# Substitutions in a minibinder against staphylobilin-producing heme oxygenase

The target was heme oxygenase (staphylobilin-producing) from a Planctomycetota bacterium.

Target sequence: MFIVMNRFQVTPGREQDFMDAFMGRARAIDSVPGFLGLDMLKPQGAGAFISLTRWASEEDFVAWTKSDAFKQGHARRHPGMFQGPPVLEQYQVFDSTFEKGD

Starting binder: SSKEEAIRKVIELIREGLRRYGINYPGFTPEALRRMFNRIREVLKRTGFKDKESLIEALFDRLDEIVGGSKDLRRVLIAFIISLYYYLP

Predicted complex (target, then binder):
């Protein structure tokens, strides 16, 4: 299992706008091969908003980044919402207590 | 030209991102990074991009050529290209 975390630097005062924009997103990712799930994380103190995606493999994630589904999910513009580029981190899961597809 | 300025700006954004992350992958030699930036410059000079979306698409379309088979460079460049979708106006 492969996990991708995208850490957003949301402009102070735009937090609700970010959450609203995400909840209104195109859901093309839901049908992508190897996609296992998405959690959107709101910081409970200092920290970034995080999109956490779970993939069956790294190759499935890379294939998605090249797909029309990816382009559709990233078509919207959000001027002023971010203070800087998001920080994307990629993880190979080496142990998990979750069953595949939970 | 405006095309050359756009290319220079993208390369500077990637350099800034690499400095910010403190990347420690074994494949990140000064020579490997220089080759990657030269290939990015070459790809963007040859593309007919007219906006940032077509510029970003050109980088994705030629990703494997740019990184020269380095899995570590591919991971970092993918992360940066995804960031461009969110950050660029």
């Amino acid at each position: 299992m492969f996990i991708v975390m995208n850490r957003f630097q949301v402009t102070p005062g735009r937090e609700q706008d970010f959450m609203d924009a995400f909840m209104g997103r195109a859901r093309a990712i839901d049908s992508v091969p190897g996609f296992l799930g998405l959690d959107m994380l709101k910081p409970q103190g200092a920290g970034a908003f995080i999109s956490l995606t779970r993939w069956a493999s790294e190759e499935d994630f890379v294939a998605w980044t090249k797909s029309d589904a990816f382009k559709q999910g990233h078509a919207r513009r959000h001027p002023g919402m971010f203070q800087g580029p998001p920080v994307l981190e990629q993880y190979q899961v080496f142990d998990s207590t979750f069953e595949k597809g939970d | 030209s405006s095309k050359e300025e756009a290319i220079r700006k993208v390369i500077e954004l990637i350099r800034e991102g690499l400095r910010r992350y403190g990347i420690n992958y074994p494949g990140f030699t000064p020579e490997a990074l220089r080759r990657m930036f030269n290939r990015i410059r070459e790809v963007l000079k040859r593309t007919g991009f007219k906006d940032k979306e077509s510029l970003i698409e050109a980088l994705f379309d030629r990703l494997d050529e740019i990184v020269g088979g380095s899995k570590d460079l591919r991971r970092v460049l993918i992360a940066f290209i995804i960031s461009l979708y969110y950050y660029l106006p």

All structures here were computed rather than measured, so every effect on binding should be read as a prediction.

## Glu57 to Leu, Asp64 to Pro, Arg75 to Gln

These three substitutions brought a large predicted loss against the starting design. Glu57 on binder helix 3 had formed a salt bridge with target Lys71, while Arg75 on helix 4 had paired with target Glu58. Neutral replacements cannot form salt bridges, and proline at position 64 may also have disrupted helix 3. The variant could not be placed reliably on the target, so these causes are inferences.

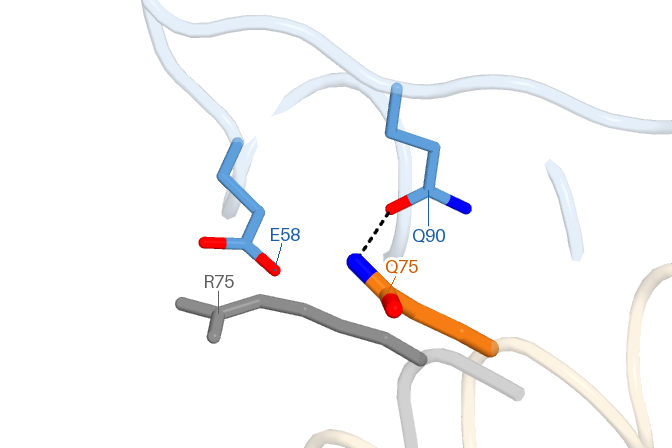
Binder Arg75 to Gln near target Glu58 and Gln90, with the old side chain gray, the new one orange and target residues blue. Dashes in these pictures mark polar contacts in a single prediction; the text counts only contacts that most of the models share.

## Phe60 to Ser, Arg75 to His, Ile78 to Trp, Tyr85 to Leu

This design was predicted to bind far more weakly than the start. Binder Phe60 had rested against target Thr65 and Phe70, Ile78 against target Phe61 and Val62, and Tyr85 against target Phe70 and His74. Serine offers little to this largely nonpolar surface, tryptophan may have crowded it, and histidine is a poor substitute for arginine's charge. No dependable pose emerged to test these ideas.

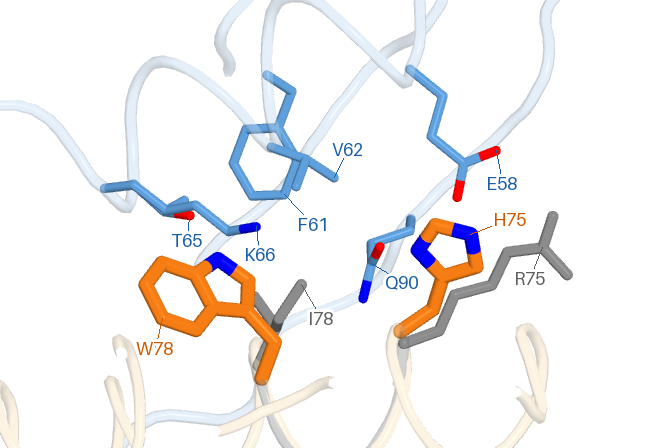
Binder Arg75 to His and Ile78 to Trp, laid onto the earlier pose, near target Glu58, Phe61, Val62 and Gln90.

## Glu42 to Arg, Arg75 to Ser, Tyr87 to Phe, Pro89 to Arg

The predicted effect of this set was negative. In the binder, Glu42 on helix 2 had made no consistent target contact, Pro89 had only grazed target Arg77, and Tyr87 had lain against target Gly84 and Pro85. Losing the binder's Arg75 salt bridge was a plausible cause, although the new arrangement was uncertain.

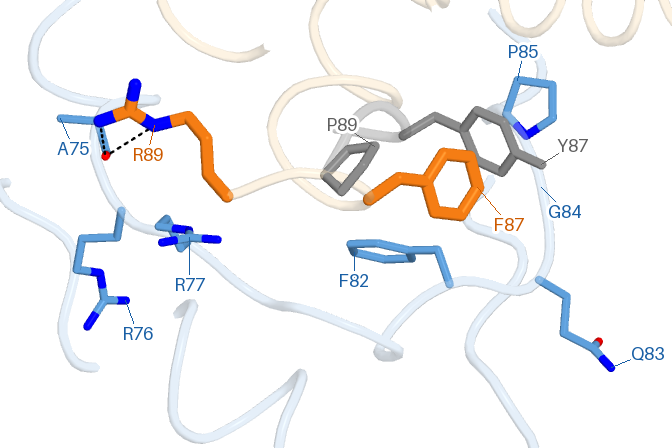
Binder Tyr87 to Phe and Pro89 to Arg near target Arg77, Gly84 and Pro85.

## Tyr21 to Phe, Ala79 to Tyr, Tyr85 to Trp, Tyr86 to Met

Predicted binding was greatly reduced by this combination. Binder Tyr86 had touched target Phe8, His74 and Pro86 and hydrogen-bonded to the histidine, a role methionine would struggle to fill. Replacing the binder's small Ala79 with tyrosine may also have crowded target Leu88. Without a trustworthy pose, neither explanation could be checked.

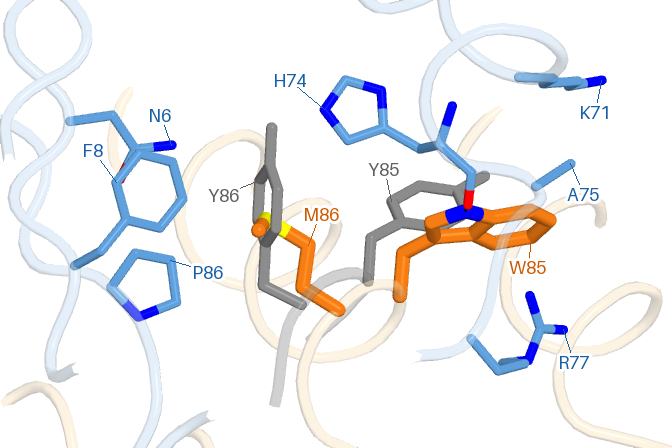
Binder Tyr86 to Met and Tyr85 to Trp near target Phe8, His74 and Pro86.

## Arg75 to Met

On its own, Arg75 to Met gave a predicted loss. The binder's arginine had formed a salt bridge with target Glu58 and a backbone hydrogen bond to target Gln90. Methionine is similarly long but uncharged, which suggests that the charge mattered, though its own contacts could not be modelled reliably.

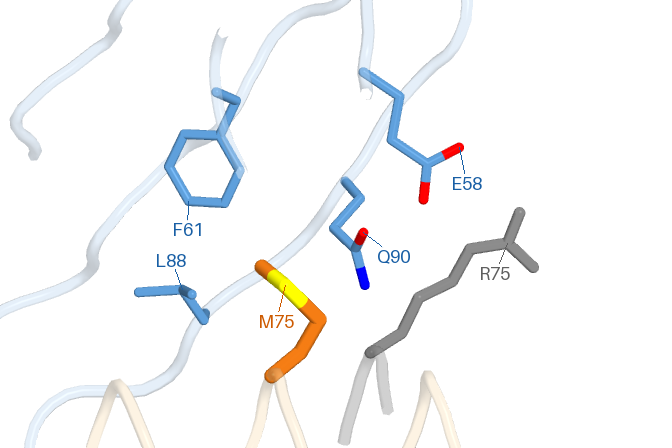
Binder Arg75 to Met near target Glu58, Phe61, Leu88 and Gln90.

## Lys52 to Asn, Ile82 to Glu

This pair had a strongly negative predicted effect. Binder Lys52 on helix 3 had sat near the similarly charged target Arg77, so asparagine might have eased a repulsion. However, Ile82 on helix 4 had nestled among target Phe61, Phe70 and Leu88, where burying a carboxylate would probably be costly. The variant had no well-defined placement.

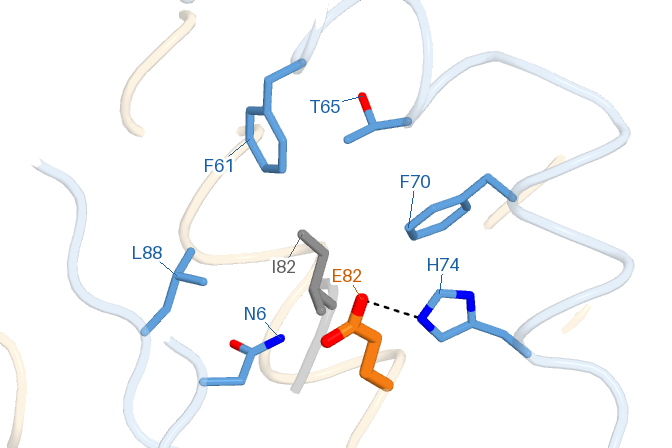
Binder Ile82 to Glu near target Phe61, Phe70 and Leu88.

## Arg20 to Lys, Glu53 to Pro

Predicted binding was essentially unchanged by these substitutions, and the start remained the incumbent. On binder helix 1, Lys20 lacked arginine's faint contact with target Gln9 and Pro85. On helix 3, Pro53 just reached target Arg77, where glutamate had made no lasting contact. Both positions seemed peripheral in this design.

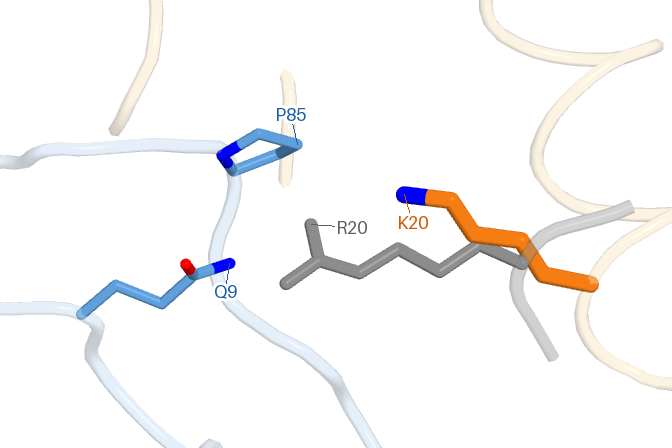
Binder Arg20 to Lys near target Gln9 and Pro85.

## Phe60 to Leu

Phe60 to Leu improved predicted binding, and this design became the incumbent. Leucine on binder helix 3 kept the contacts with target Thr65 and Phe70. Elsewhere, binder Asp64 gained a salt bridge with target Lys66, and binder Arg74 with target Glu58 and Glu59, while binder Ser83 lost its hydrogen bond to the target's Pro86 backbone. A more compact but still hydrophobic side chain may have let the helices settle into better charge pairing.

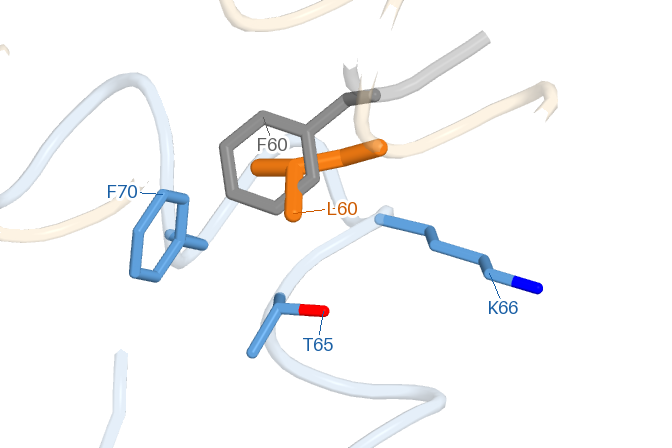
Binder Phe60 to Leu near target Thr65, Lys66 and Phe70.

## Asp72 to Ser

The predicted effect of Asp72 to Ser was roughly neutral, and it was not kept. Neither side chain at this position on binder helix 4 engaged the target consistently, which probably explains why removing the charge mattered little.

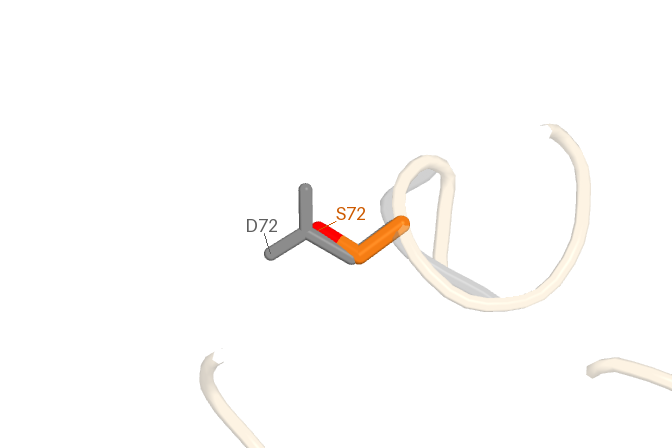
Binder Asp72 to Ser, with no target residue close enough to draw.

## Ala58 to Leu, Tyr85 to Lys

Together, Ala58 to Leu and Tyr85 to Lys produced a predicted gain, and both were carried forward. Like the tyrosine, binder Lys85 lay against target Phe70 and His74, but it added a hydrogen bond to the backbone of target Gly73. Lysine may suit this spot because its hydrocarbon stem can pack while its amine reaches carbonyls at the end of a target helix. Binder position 58 stayed off the interface, though an indirect contribution was possible.

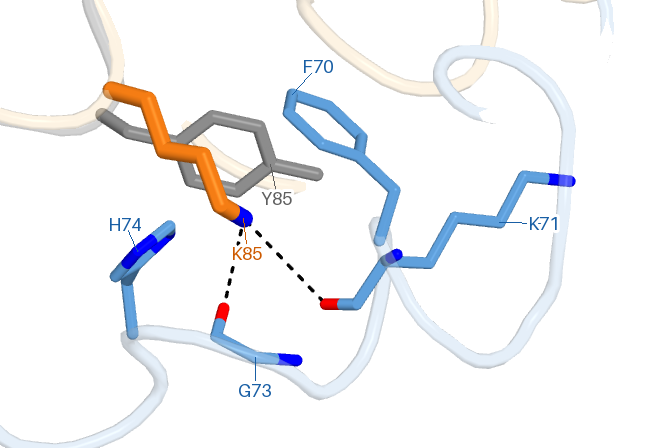
Binder Tyr85 to Lys near target Phe70, Lys71, Gly73 and His74.

## Lys52 to Glu, Leu60 to Met

With Lys52 to Glu and Leu60 to Met, the design was predicted to bind more weakly than the incumbent. Binder Met60 retained target Thr65 but lost target Phe70, suggesting that branched leucine fitted better. Binder Lys52 by then had no steady partner, and glutamate found none either. New contacts elsewhere, including binder Leu33 against target Pro85, apparently did not compensate.

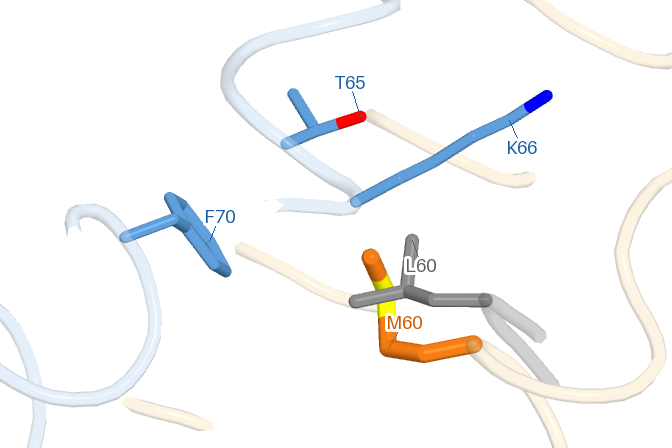
Binder Leu60 to Met near target Thr65, Lys66 and Phe70.

## Gly22 to Ala, Asn24 to Leu, Phe28 to Val

The predicted effect of this trio was positive, making it the new incumbent. None of the original residues had held a regular target contact, and afterward only Leu24 brushed target Leu88. Nearby, binder Tyr25 gained a hydrogen bond to target Gln90. Alanine and leucine favor helices more than glycine and asparagine do, so they may have steadied helix 1, but their effects could not be separated from that of Val28 in the following loop.

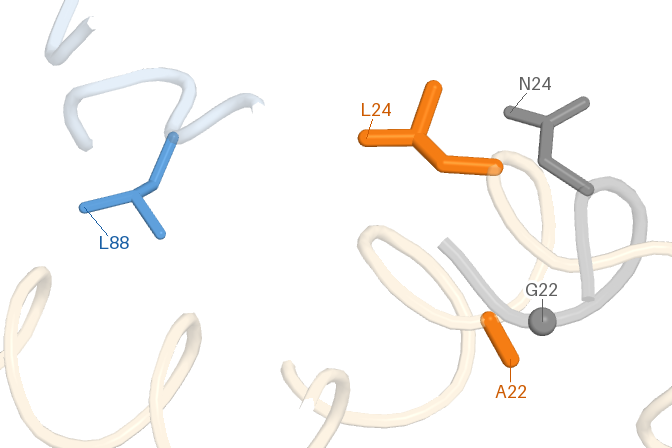
Binder Asn24 to Leu and Gly22 to Ala, shown with target Leu88.

## Ile11 to Met, Tyr21 to Gln, Arg41 to Glu, Ser54 to Glu

This design was predicted to bind more tightly, and all four substitutions were kept. Only binder position 21 met the target: tyrosine had by then been hydrogen-bonding to the target's Pro86 backbone, whereas glutamine merely skimmed target Pro86 and Leu88. That local change did not explain the gain.

Extra packing along helix 4 may have contributed, as binder Ile81 and Tyr86 reached target Phe70 and binder Ile82 reached target Trp64. Meanwhile, helix 3 gave up contacts, including the salt bridge from its Asp64 to target Lys66.

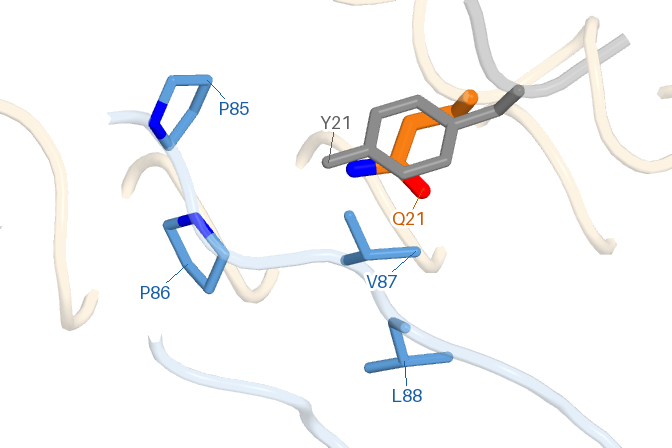
Binder Tyr21 to Gln near target Pro85, Pro86, Val87 and Leu88.

## Ala79 to Ile, Tyr87 to Phe

A large predicted loss followed Ala79 to Ile and Tyr87 to Phe. In the incumbent, binder Tyr87 sat against target Phe8, Arg76, Phe82 and Pro86 and hydrogen-bonded to that arginine. Phenylalanine, lacking the hydroxyl, kept only target Pro86, and binder Tyr86 lost its backbone hydrogen bond with target Arg76. Binder Ile79 retained target Leu88 and added target Gln90, but its bulk may have shared responsibility.

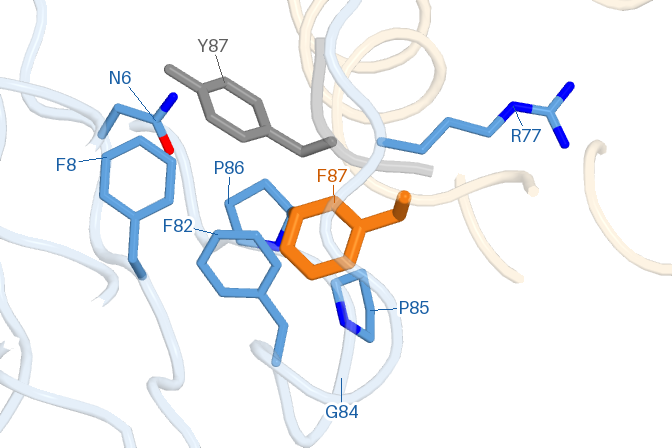
Binder Tyr87 to Phe near target Phe8, Phe82 and Pro86.

## Ile78 to Val, Tyr87 to Phe

Pairing Ile78 to Val with Tyr87 to Phe sharply reduced predicted binding. The binder's shorter Val78 kept target Phe61 but lost target Val62. Binder Phe87 preserved most of the ring's packing this time, yet the hydrogen bonds from binder positions 86 and 87 to target Arg76 vanished again. This pointed to the hydroxyl without isolating it. Both this design and the last also lost the salt bridge from binder Arg74 to target Glu58.

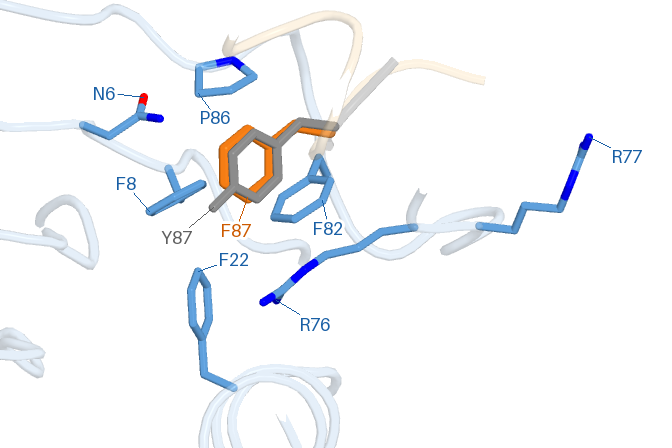
Binder Tyr87 to Phe near target Phe8, Arg76, Phe82 and Pro86.

## Ile56 to Gly, Ile78 to Glu, Ile82 to Val, Tyr87 to Val

These substitutions left the design predicted to bind much more weakly. Binder Glu78 scarcely reached target Val62, Val82 lost isoleucine's contacts with target Phe61 and Trp64, and Val87 touched only target Pro85 and Pro86. Binder Gly56 lost a marginal contact with target Phe70. The binder shifted and its Leu60 disengaged, probably because so much hydrophobic bulk had been removed.

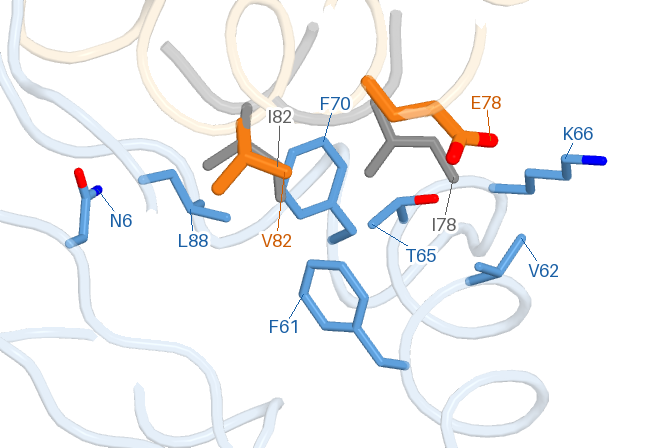
Binder Ile82 to Val and Ile78 to Glu near target Phe61, Val62, Phe70 and Leu88.

## Tyr25 to Glu, Tyr87 to Val

The predicted effect of Tyr25 to Glu with Tyr87 to Val was strongly negative. The binder's loop residue 25 lost only a light touch on target Gln90, whereas Val87 exchanged tyrosine's whole network for contact with target Pro85. Position 87 was therefore the likelier cause, since valine has neither tyrosine's reach nor its hydroxyl.

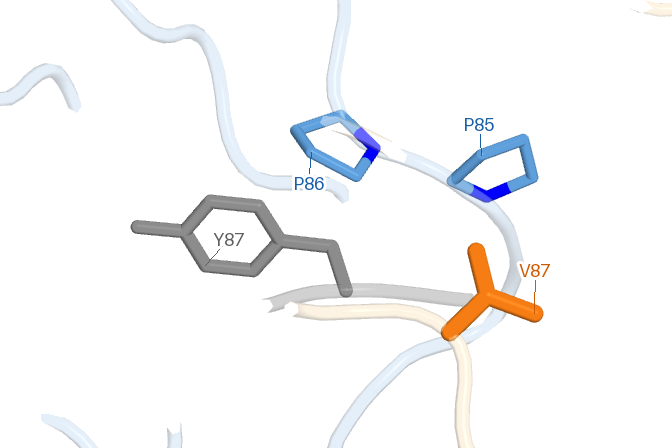
Binder Tyr87 to Val near target Pro85 and Pro86, with the old binder laid onto the new pose.

## Lys85 to Ser, Tyr86 to Gly

Lys85 to Ser with Tyr86 to Gly reduced predicted binding, so the incumbent stood. Binder Lys85 had hydrogen-bonded to the backbones of target Phe70, Lys71 and Gly73, but serine only touched target His74. Glycine gave up all of binder Tyr86's contacts, with target Trp64, Phe70, Gly73, His74 and Arg76. The pose moved and binder Tyr87 lost its hydrogen bond to target Arg76, suggesting that these neighbors supported one another.

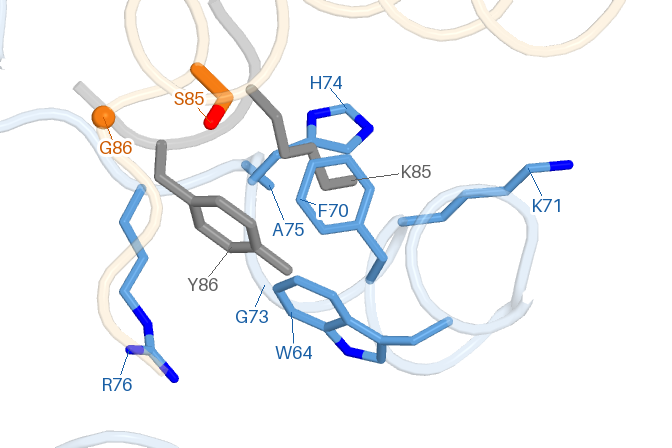
Binder Tyr86 to Gly and Lys85 to Ser near target Trp64, Phe70, Gly73, His74 and Arg76.

## The final design and what the predictions favor

The best design overall: SSKEEAIRKVMELIREGLRRQAILYPGVTPEALRRMFNRIEEVLKRTGFKDKEELIELLLDRLDEIVGGSKDLRRVLIAFIISLKYYLP

It was predicted to bind far more tightly than the start. It carried Ile11 to Met, Tyr21 to Gln, Gly22 to Ala, Asn24 to Leu, Phe28 to Val, Arg41 to Glu, Ser54 to Glu, Ala58 to Leu, Phe60 to Leu and Tyr85 to Lys, and its interface was modelled with confidence.

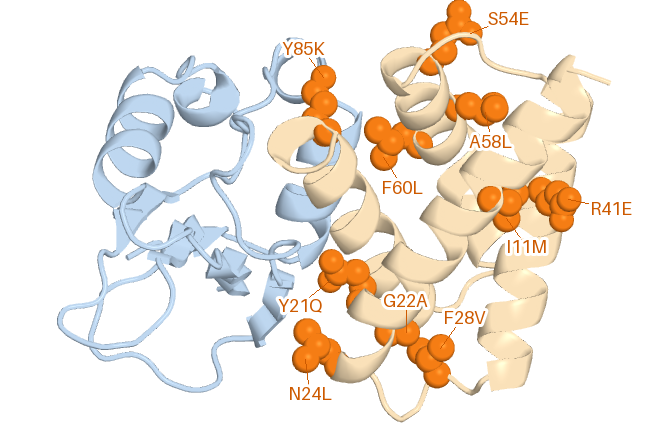
The final complex, with the target pale blue, the binder pale orange and side chains that differ from the start as orange spheres.

The predictions favored an interface carried by binder helix 4, with a hydrophobic center. That meant isoleucines at 78, 81 and 82 and a small alanine at 79, together covering target Phe61, Val62, Trp64, Phe70 and Leu88. From helix 3, leucine at 60 was preferred to phenylalanine against target Thr65 and Phe70.

On either side of that center, they favored polar anchors. Binder Arg74 and Arg75 supplied positive charge for the target's Glu58 and Glu59 patch. At the other end, binder Lys85 bonded to the target backbone around Gly73, while binder Tyr86 and Tyr87 combined aromatic packing with hydrogen bonds to target Arg76.

The clearest thing to avoid was removing the binder's Arg75, which was tested alone. Evidence from combined substitutions also argued against acidic or smaller residues at binder positions 78 and 82, bulk at 79, and replacing the tyrosine at either 86 or 87.